# Side-chain recognition between a minibinder and a CheW-like protein

The target was a CheW-like domain-containing protein from Deinococcus.

Target sequence: MSDGVVLHWGVGASRFPPLLLPCPRSSLTPSLTPDRPPSVPALLCRSGQARFYLPLSQIERVYPMVHLPAARQEGPRVHLRGETLDVQDTRGWWAQPPAEPEAAQRLIVVTRPRREAWWVDEVGPVADVPDGAPHAVLDGQVLPVVWRP

Starting minibinder sequence: SLTYAELIEKIEDYAEKWFKKNGKEKEFLKQMKKYRKMAKKRGEYADAPYLGMVQLYLQQNGVNLAEHLQ

Here is the predicted structure of the unmutated complex.
Amino acid sequence: MSDGVVLHWGVGASRFPPLLLPCPRSSLTPSLTPDRPPSVPALLCRSGQARFYLPLSQIERVYPMVHLPAARQEGPRVHLRGETLDVQDTRGWWAQPPAEPEAAQRLIVVTRPRREAWWVDEVGPVADVPDGAPHAVLDGQVLPVVWRP
Amino acid sequence: SLTYAELIEKIEDYAEKWFKKNGKEKEFLKQMKKYRKMAKKRGEYADAPYLGMVQLYLQQNGVNLAEHLQ
């Protein structure tokens, strides 16, 4: 049995304003920068030799790899925190050879168009990508950004 | 602000010219046909897998795609 990691895009659910501290008024004056393209956070993922970005808005949770039951015709399923989810092995998306489950791998629960778990070999840092962009460049490499409708 | 389709078209045009200049156009076109078939099997996300497979193939063949795109 393994517990997943819940991703939060902000600081918890705190609704409390900070205590009344000396607040520098200049830090409360926003600096507007016109003509900057909008960006959204995305998680760097790796499957085999392929890397891709997955926007955080599409991620509900990241779990460590768990035991995967024997394959069904439709692919494996996992039971995570009281739910049964179809598992998508993302290595096949990128023409990467199959591999055995390993402890360093992750299951990413995505929400659209349906909830399912994406099996990846590694998750990396979060980076900003242009909103709606089909790609981003990292270390001189063009990486796809995977947008789900 | 390119769509997937527009980006893929740019990449394929550049890559086809590069492989043609290097005497490997037929090999490249055969590989892209294979990747398109594989990507379609993934269903509703075919463009992103295809882009990723093409990008990785170009990288492995020494094609500098990032410099061409920006």

All structures and binding effects described here came from computation, not from measurement.

## Trial 1: L58→A

The swap L58→A, in helix 3 of the binder, made predicted binding stronger than in the starting design. Neither side chain kept a steady contact with the target, so the effect was probably indirect. Nearby, binder Q55 gained packing against target Q141 and a hydrogen bond to the backbone of target V142. These may have outweighed two apparent costs: binder Y4 lost its hydrogen bond to the backbone of target W147, and binder R42 approached the similarly charged target R148. This variant became the incumbent.

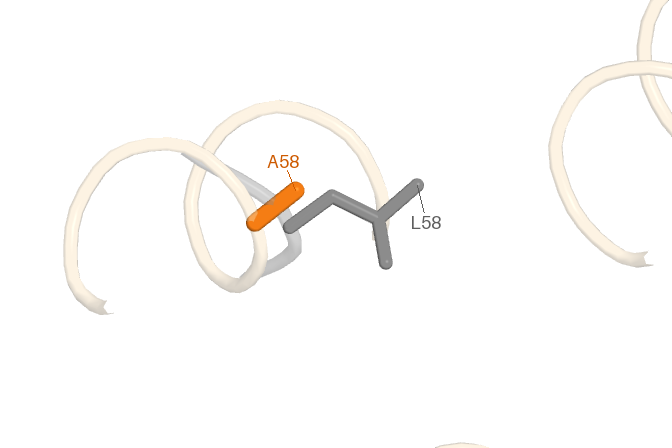
The L58→A site, with the old side chain gray and the new one orange; target residues, blue in close-ups, are too distant to appear. The close-ups each come from a single predicted structure, whose polar contacts are dashed; the text goes by what most predictions agree on, which may be fewer bonds.

## Trial 2: E44→P

A predicted gain followed E44→P, in the binder loop between helices 2 and 3. Glutamate had made no lasting contact, whereas proline rested against target P149. Elsewhere, binder L51 met target V142 and binder R42 no longer lay near target R148, although binder Y4 stopped packing against target W147. A compact, uncharged residue may have suited the nonpolar ring of P149 better than a carboxylate did. The swap was kept.

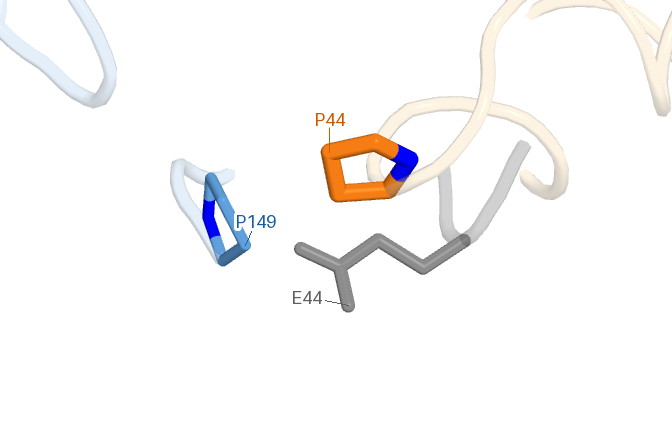
The binder's E44→P swap beside target P149.

## Trial 3: L56→V

With L56→V in helix 3, the binder was predicted to bind worse than the incumbent. Leucine had lain against target Q49, and valine touched both Q49 and A50, but binder P49 lost its packing with target W93. Valine branches close to the backbone and favors helices less than leucine, so it may have unsettled helix 3 despite the added contact. Leucine stayed.

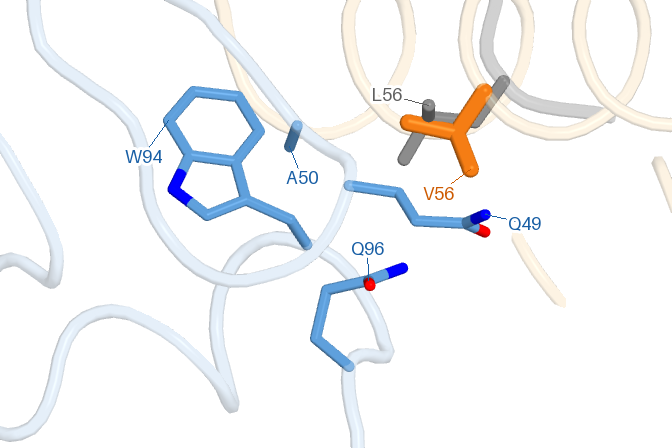
L56→V with target Q49, A50, W94 and Q96.

## Trial 4: Q59→E

Predicted affinity decreased sharply with Q59→E, also in helix 3. The binder's glutamine had packed against target Q141 and hydrogen-bonded to it. With glutamate, the binder could not be placed reliably on the target, leaving no new contacts to interpret. Since the two side chains are nearly alike in shape, the negative charge was the likely difficulty. The swap was rejected.

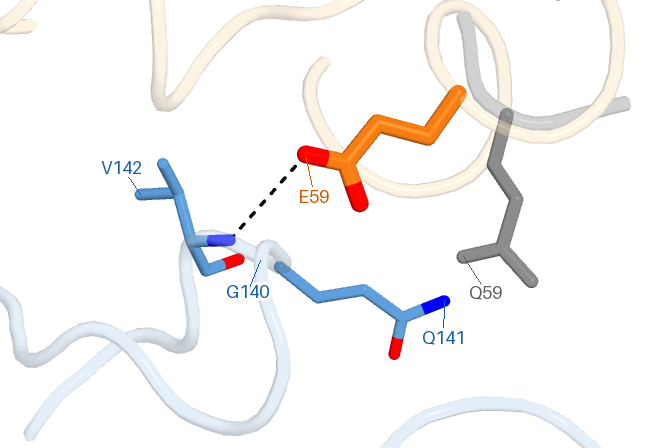
Q59→E near target G140, Q141 and V142.

## Trial 5: M53→F

The helix 3 swap M53→F brought a large predicted loss. Methionine had fitted against target W94 and A95, while the phenylalanine variant gave no trustworthy model of the complex. A flexible chain may have followed this surface in a way that a broad, rigid ring could not, though no clash could be confirmed. The incumbent kept M53.

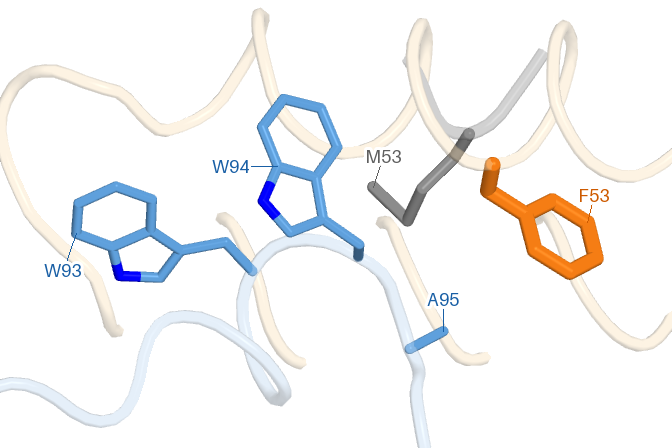
M53→F alongside target W93, W94 and A95.

## Trial 6: P49→S

Computed binding went up with P49→S, near the beginning of binder helix 3. Proline had packed against target W93; serine instead hydrogen-bonded to that residue's backbone. Binder Y45 now also leaned on W93, and binder Y4 recovered its bond to the backbone of target W147, while binder L51 left target V142. The benefit may have come as much from removing proline's constraint on the chain as from serine's own bond. Serine joined A58 and P44 in the incumbent.

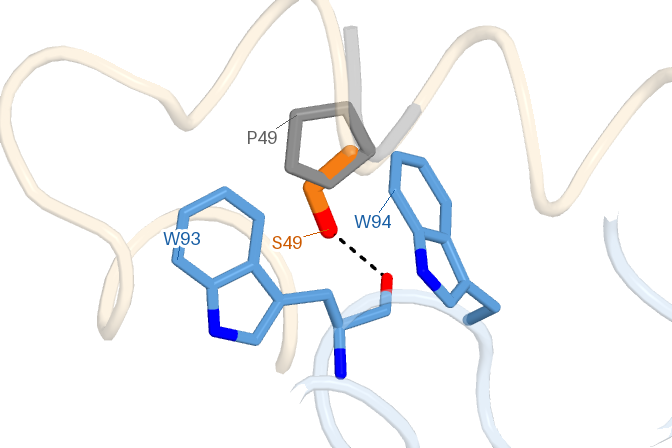
P49→S in the binder, with target W93 and W94.

## Trial 7: S49→F

At the same binder position, S49→F left predicted binding about the same. Phenylalanine gave up the hydrogen bond to the backbone of target W93 and packed against W93 and W94, while binder Y45 lost touch with W93. Aromatic packing apparently compensated for what was lost, suggesting that a hydrogen bond was only one way to serve this site. Serine was retained.

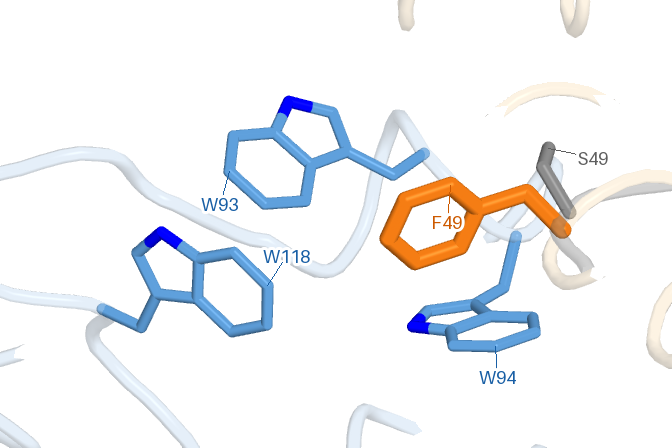
S49→F with target W93, W94 and W118.

## Trial 8: P44→N

The loop swap P44→N produced neither a clear predicted gain nor a loss. Asparagine lay against target P149 as proline had, and the other contacts held. The earlier benefit at this position therefore seemed not to require proline's ring: both residues reached P149, and both lacked glutamate's charge. The incumbent kept P44.

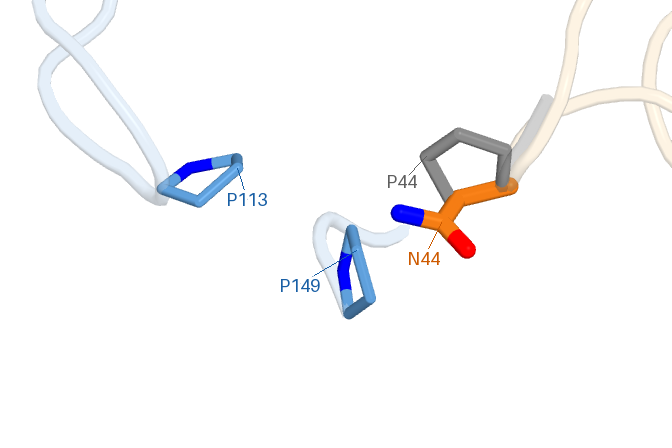
P44→N beside target P113 and P149.

## Trial 9: N22→R

Predicted affinity was essentially unchanged by N22→R in helix 1. Neither residue engaged the target steadily, so the added positive charge had no evident partner there. Binder Y45 lost a hydrogen bond to the backbone of target R112, with no apparent penalty. The swap was not carried forward.

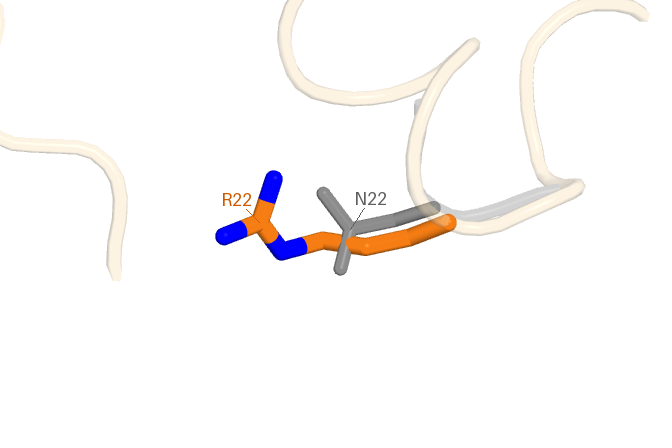
The N22→R site, with no target residue near enough to be drawn.

## Trial 10: S49→W

With S49→W in helix 3, predicted binding was far weaker. Tryptophan kept a hydrogen bond to the backbone of target W93 and packed against W93 and W94, and binder Y45 gained packing and a hydrogen bond with target R148. However, binder Y35 and M38 both parted from target A95, and binder Y4 lost its bond to the backbone of target W147.

Because phenylalanine had been tolerated, the larger indole may have exceeded the available room and displaced helix 2. Attractive contacts around the swapped residue were a poor guide to the whole interface. Serine remained.

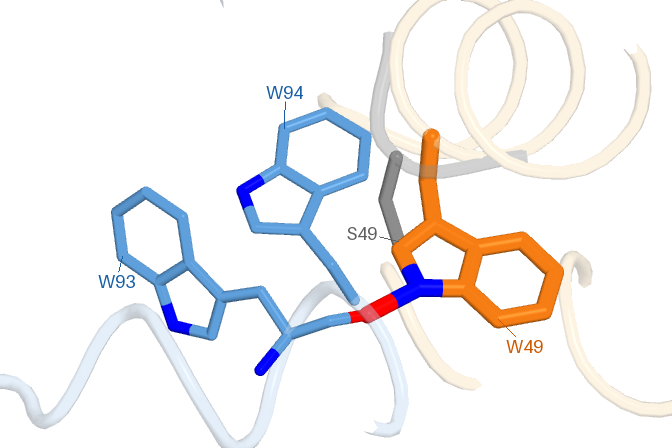
S49→W next to target W93 and W94.

## Trial 11: Q55→R

The variant carrying Q55→R, midway along helix 3, was predicted to bind about as well as the incumbent. Arginine preserved glutamine's hydrogen bond to the backbone of target V142 and added one to the backbone of target R51. Its packing shifted from target Q141 and V142 to P144. Binder L51 also reached target P134, and binder Q59 bonded to the V142 backbone. Either long hydrogen-bond donor seemed adequate, and the new contacts brought no net advantage. Q55 was kept.

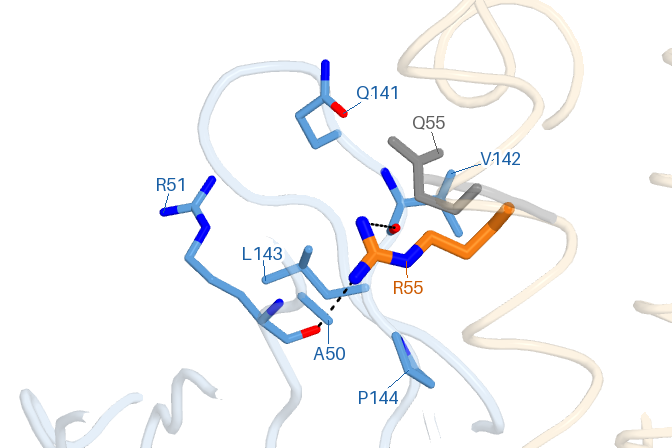
Q55→R among target A50, R51, Q141, V142, L143 and P144.

## Trial 12: Q60→N

Computed binding held level after Q60→N in helix 3. Glutamine had hydrogen-bonded to target Q49, which asparagine, shorter by one methylene, only grazed. Binder Y4 also lost its bond to the backbone of target W147, and binder Y45 its packing with target P113. The bond between the two amides probably contributed little, as often happens when water can satisfy the same groups. The incumbent stood.

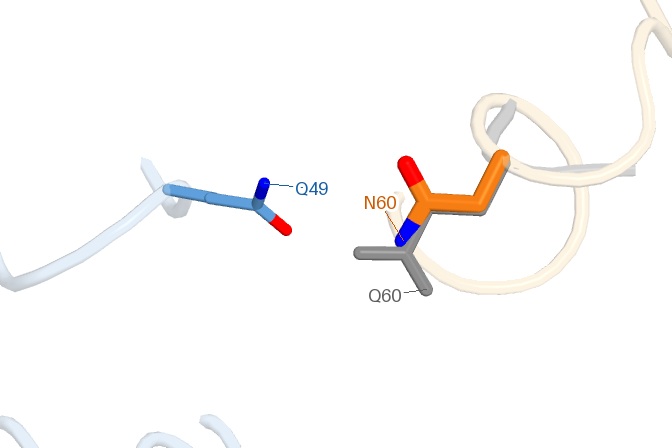
Q60→N opposite target Q49.

## Trial 13: A66→F

In helix 4, A66→F made little difference to predicted affinity. Alanine had touched target V137, G140 and Q141, whereas phenylalanine kept only V137 and G140. Binder Q55 traded packing with Q141 for a hydrogen bond to target H135, binder Q59 bonded to the backbone of target V142, and binder L51 met target P134. The site seemed to accommodate a ring without rewarding its extra nonpolar surface. Alanine stayed.

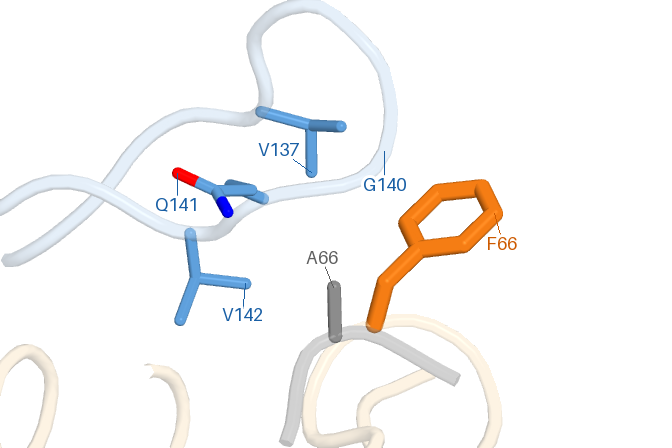
A66→F with target V137, G140, Q141 and V142.

## Trial 14: A66→Y

Predicted binding with A66→Y was also comparable to the incumbent's. Tyrosine covered target V137 and G140, gave up alanine's contact with Q141, and brought the same shifts elsewhere as phenylalanine. In addition, binder L51 left target P144, and binder Q59 lost its hydrogen bond to target Q141. The hydroxyl found no bonding partner on the target, consistent with a position fairly indifferent to added bulk. The swap was set aside.

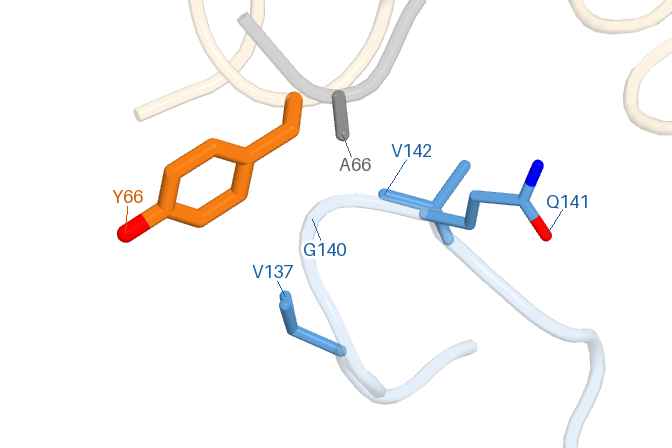
A66→Y with target V137, G140, Q141 and V142.

## Trial 15: R42→W

The helix 2 swap R42→W left computed binding roughly where it was. Arginine had rested on target W93. Tryptophan spread across target Q88, G92 and W93 and hydrogen-bonded to the G92 backbone. Binder S49 gained packing with W93 as binder Y45 lost it, so the ring may partly have redistributed contact around that residue. The contacts did not fully explain why the wider footprint earned nothing. R42 was retained.

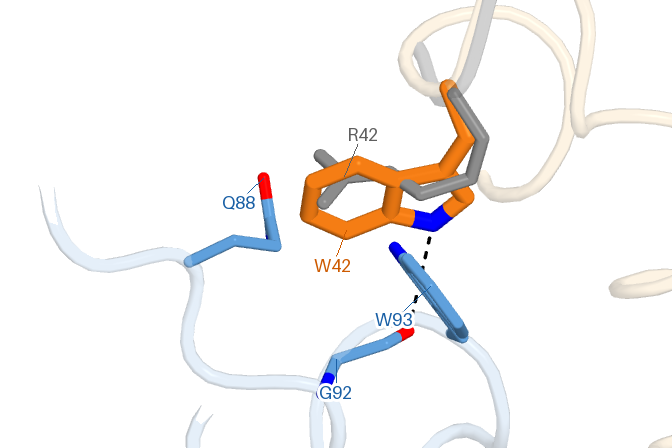
R42→W beside target Q88, G92 and W93.

## Trial 16: M38→V

No appreciable change in predicted affinity followed M38→V in helix 2. Methionine had reached target A95, while the shorter valine merely brushed target G92 and W93. Binder Y4 again lost its bond to the backbone of target W147. Both losses had also accompanied S49→W, so by themselves they were unlikely to explain that trial's large predicted loss. Methionine stayed.

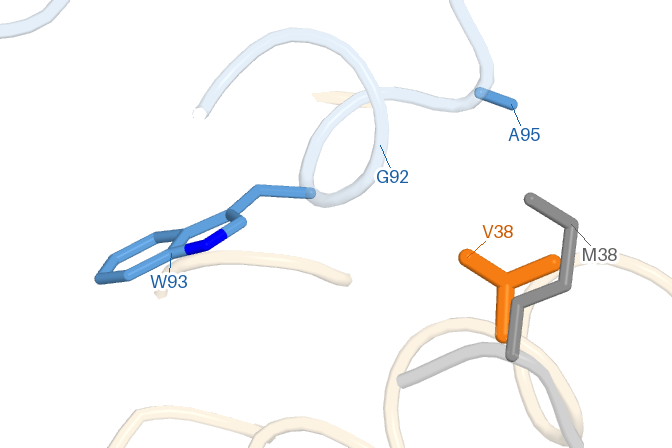
M38→V near target G92, W93 and A95.

## Trial 17: Q59→A

With Q59→A in helix 3, the binder was predicted to bind much as before. Alanine surrendered glutamine's hydrogen bond to target Q141 and scarcely reached that residue. Since removing the amide was tolerated, the large predicted loss with Q59→E more plausibly reflected the introduced charge than a missing bond. The incumbent was unchanged.

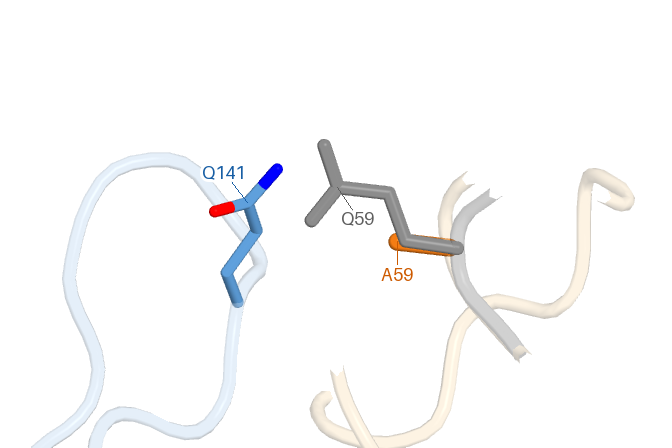
Q59→A opposite target Q141.

## The best design

The best design was the incumbent from trial 6, carrying E44→P + P49→S + L58→A. It was predicted to bind far better than the starting design, and its interface was modelled with confidence.

Final sequence: SLTYAELIEKIEDYAEKWFKKNGKEKEFLKQMKKYRKMAKKRGPYADASYLGMVQLYAQQNGVNLAEHLQ

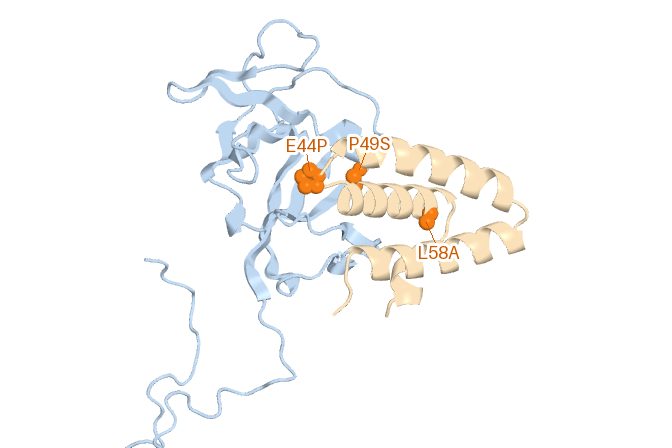
The whole final complex, with the target pale blue, the binder pale orange and the side chains changed by E44→P + P49→S + L58→A as orange spheres.

## What this target wanted from a binder

The modelled interface centered on binder helix 3. Its nonpolar residues supplied packing: A48 with target V146, L51 with target P144, M53 with target W94 and A95, and L56 with target Q49 and A50. Around it, binder Y45 lay among target W93, P113, W118, V146 and P149, binder Y4 and L7 covered target P134, and binder L69 met target H135 and V142. Of these binder positions, only 53 and 56 were varied. Binder Y4, Y45, S49 and Q55 added hydrogen bonds to the target's backbone.

Within the binder, the predictions favored flexible methionine at 53, leucine over valine at 56, and alanine over leucine at 58, even though that position had no steady target contact. They favored a compact neutral residue, proline or asparagine, at 44, and serine or phenylalanine over proline at 49. Glutamine and arginine served equally as donors at 55, as did glutamine and alanine as neutral residues at 59. Positions 22, 38, 42, 60 and 66 tolerated the swaps tried without a predicted gain.

The predictions argued most strongly against glutamate at binder position 59, phenylalanine at 53 and tryptophan at 49. By inference, they favored keeping negative charge away from target Q141, and approaching target W93 to A95 with side chains that fit without displacing the rest of the binder.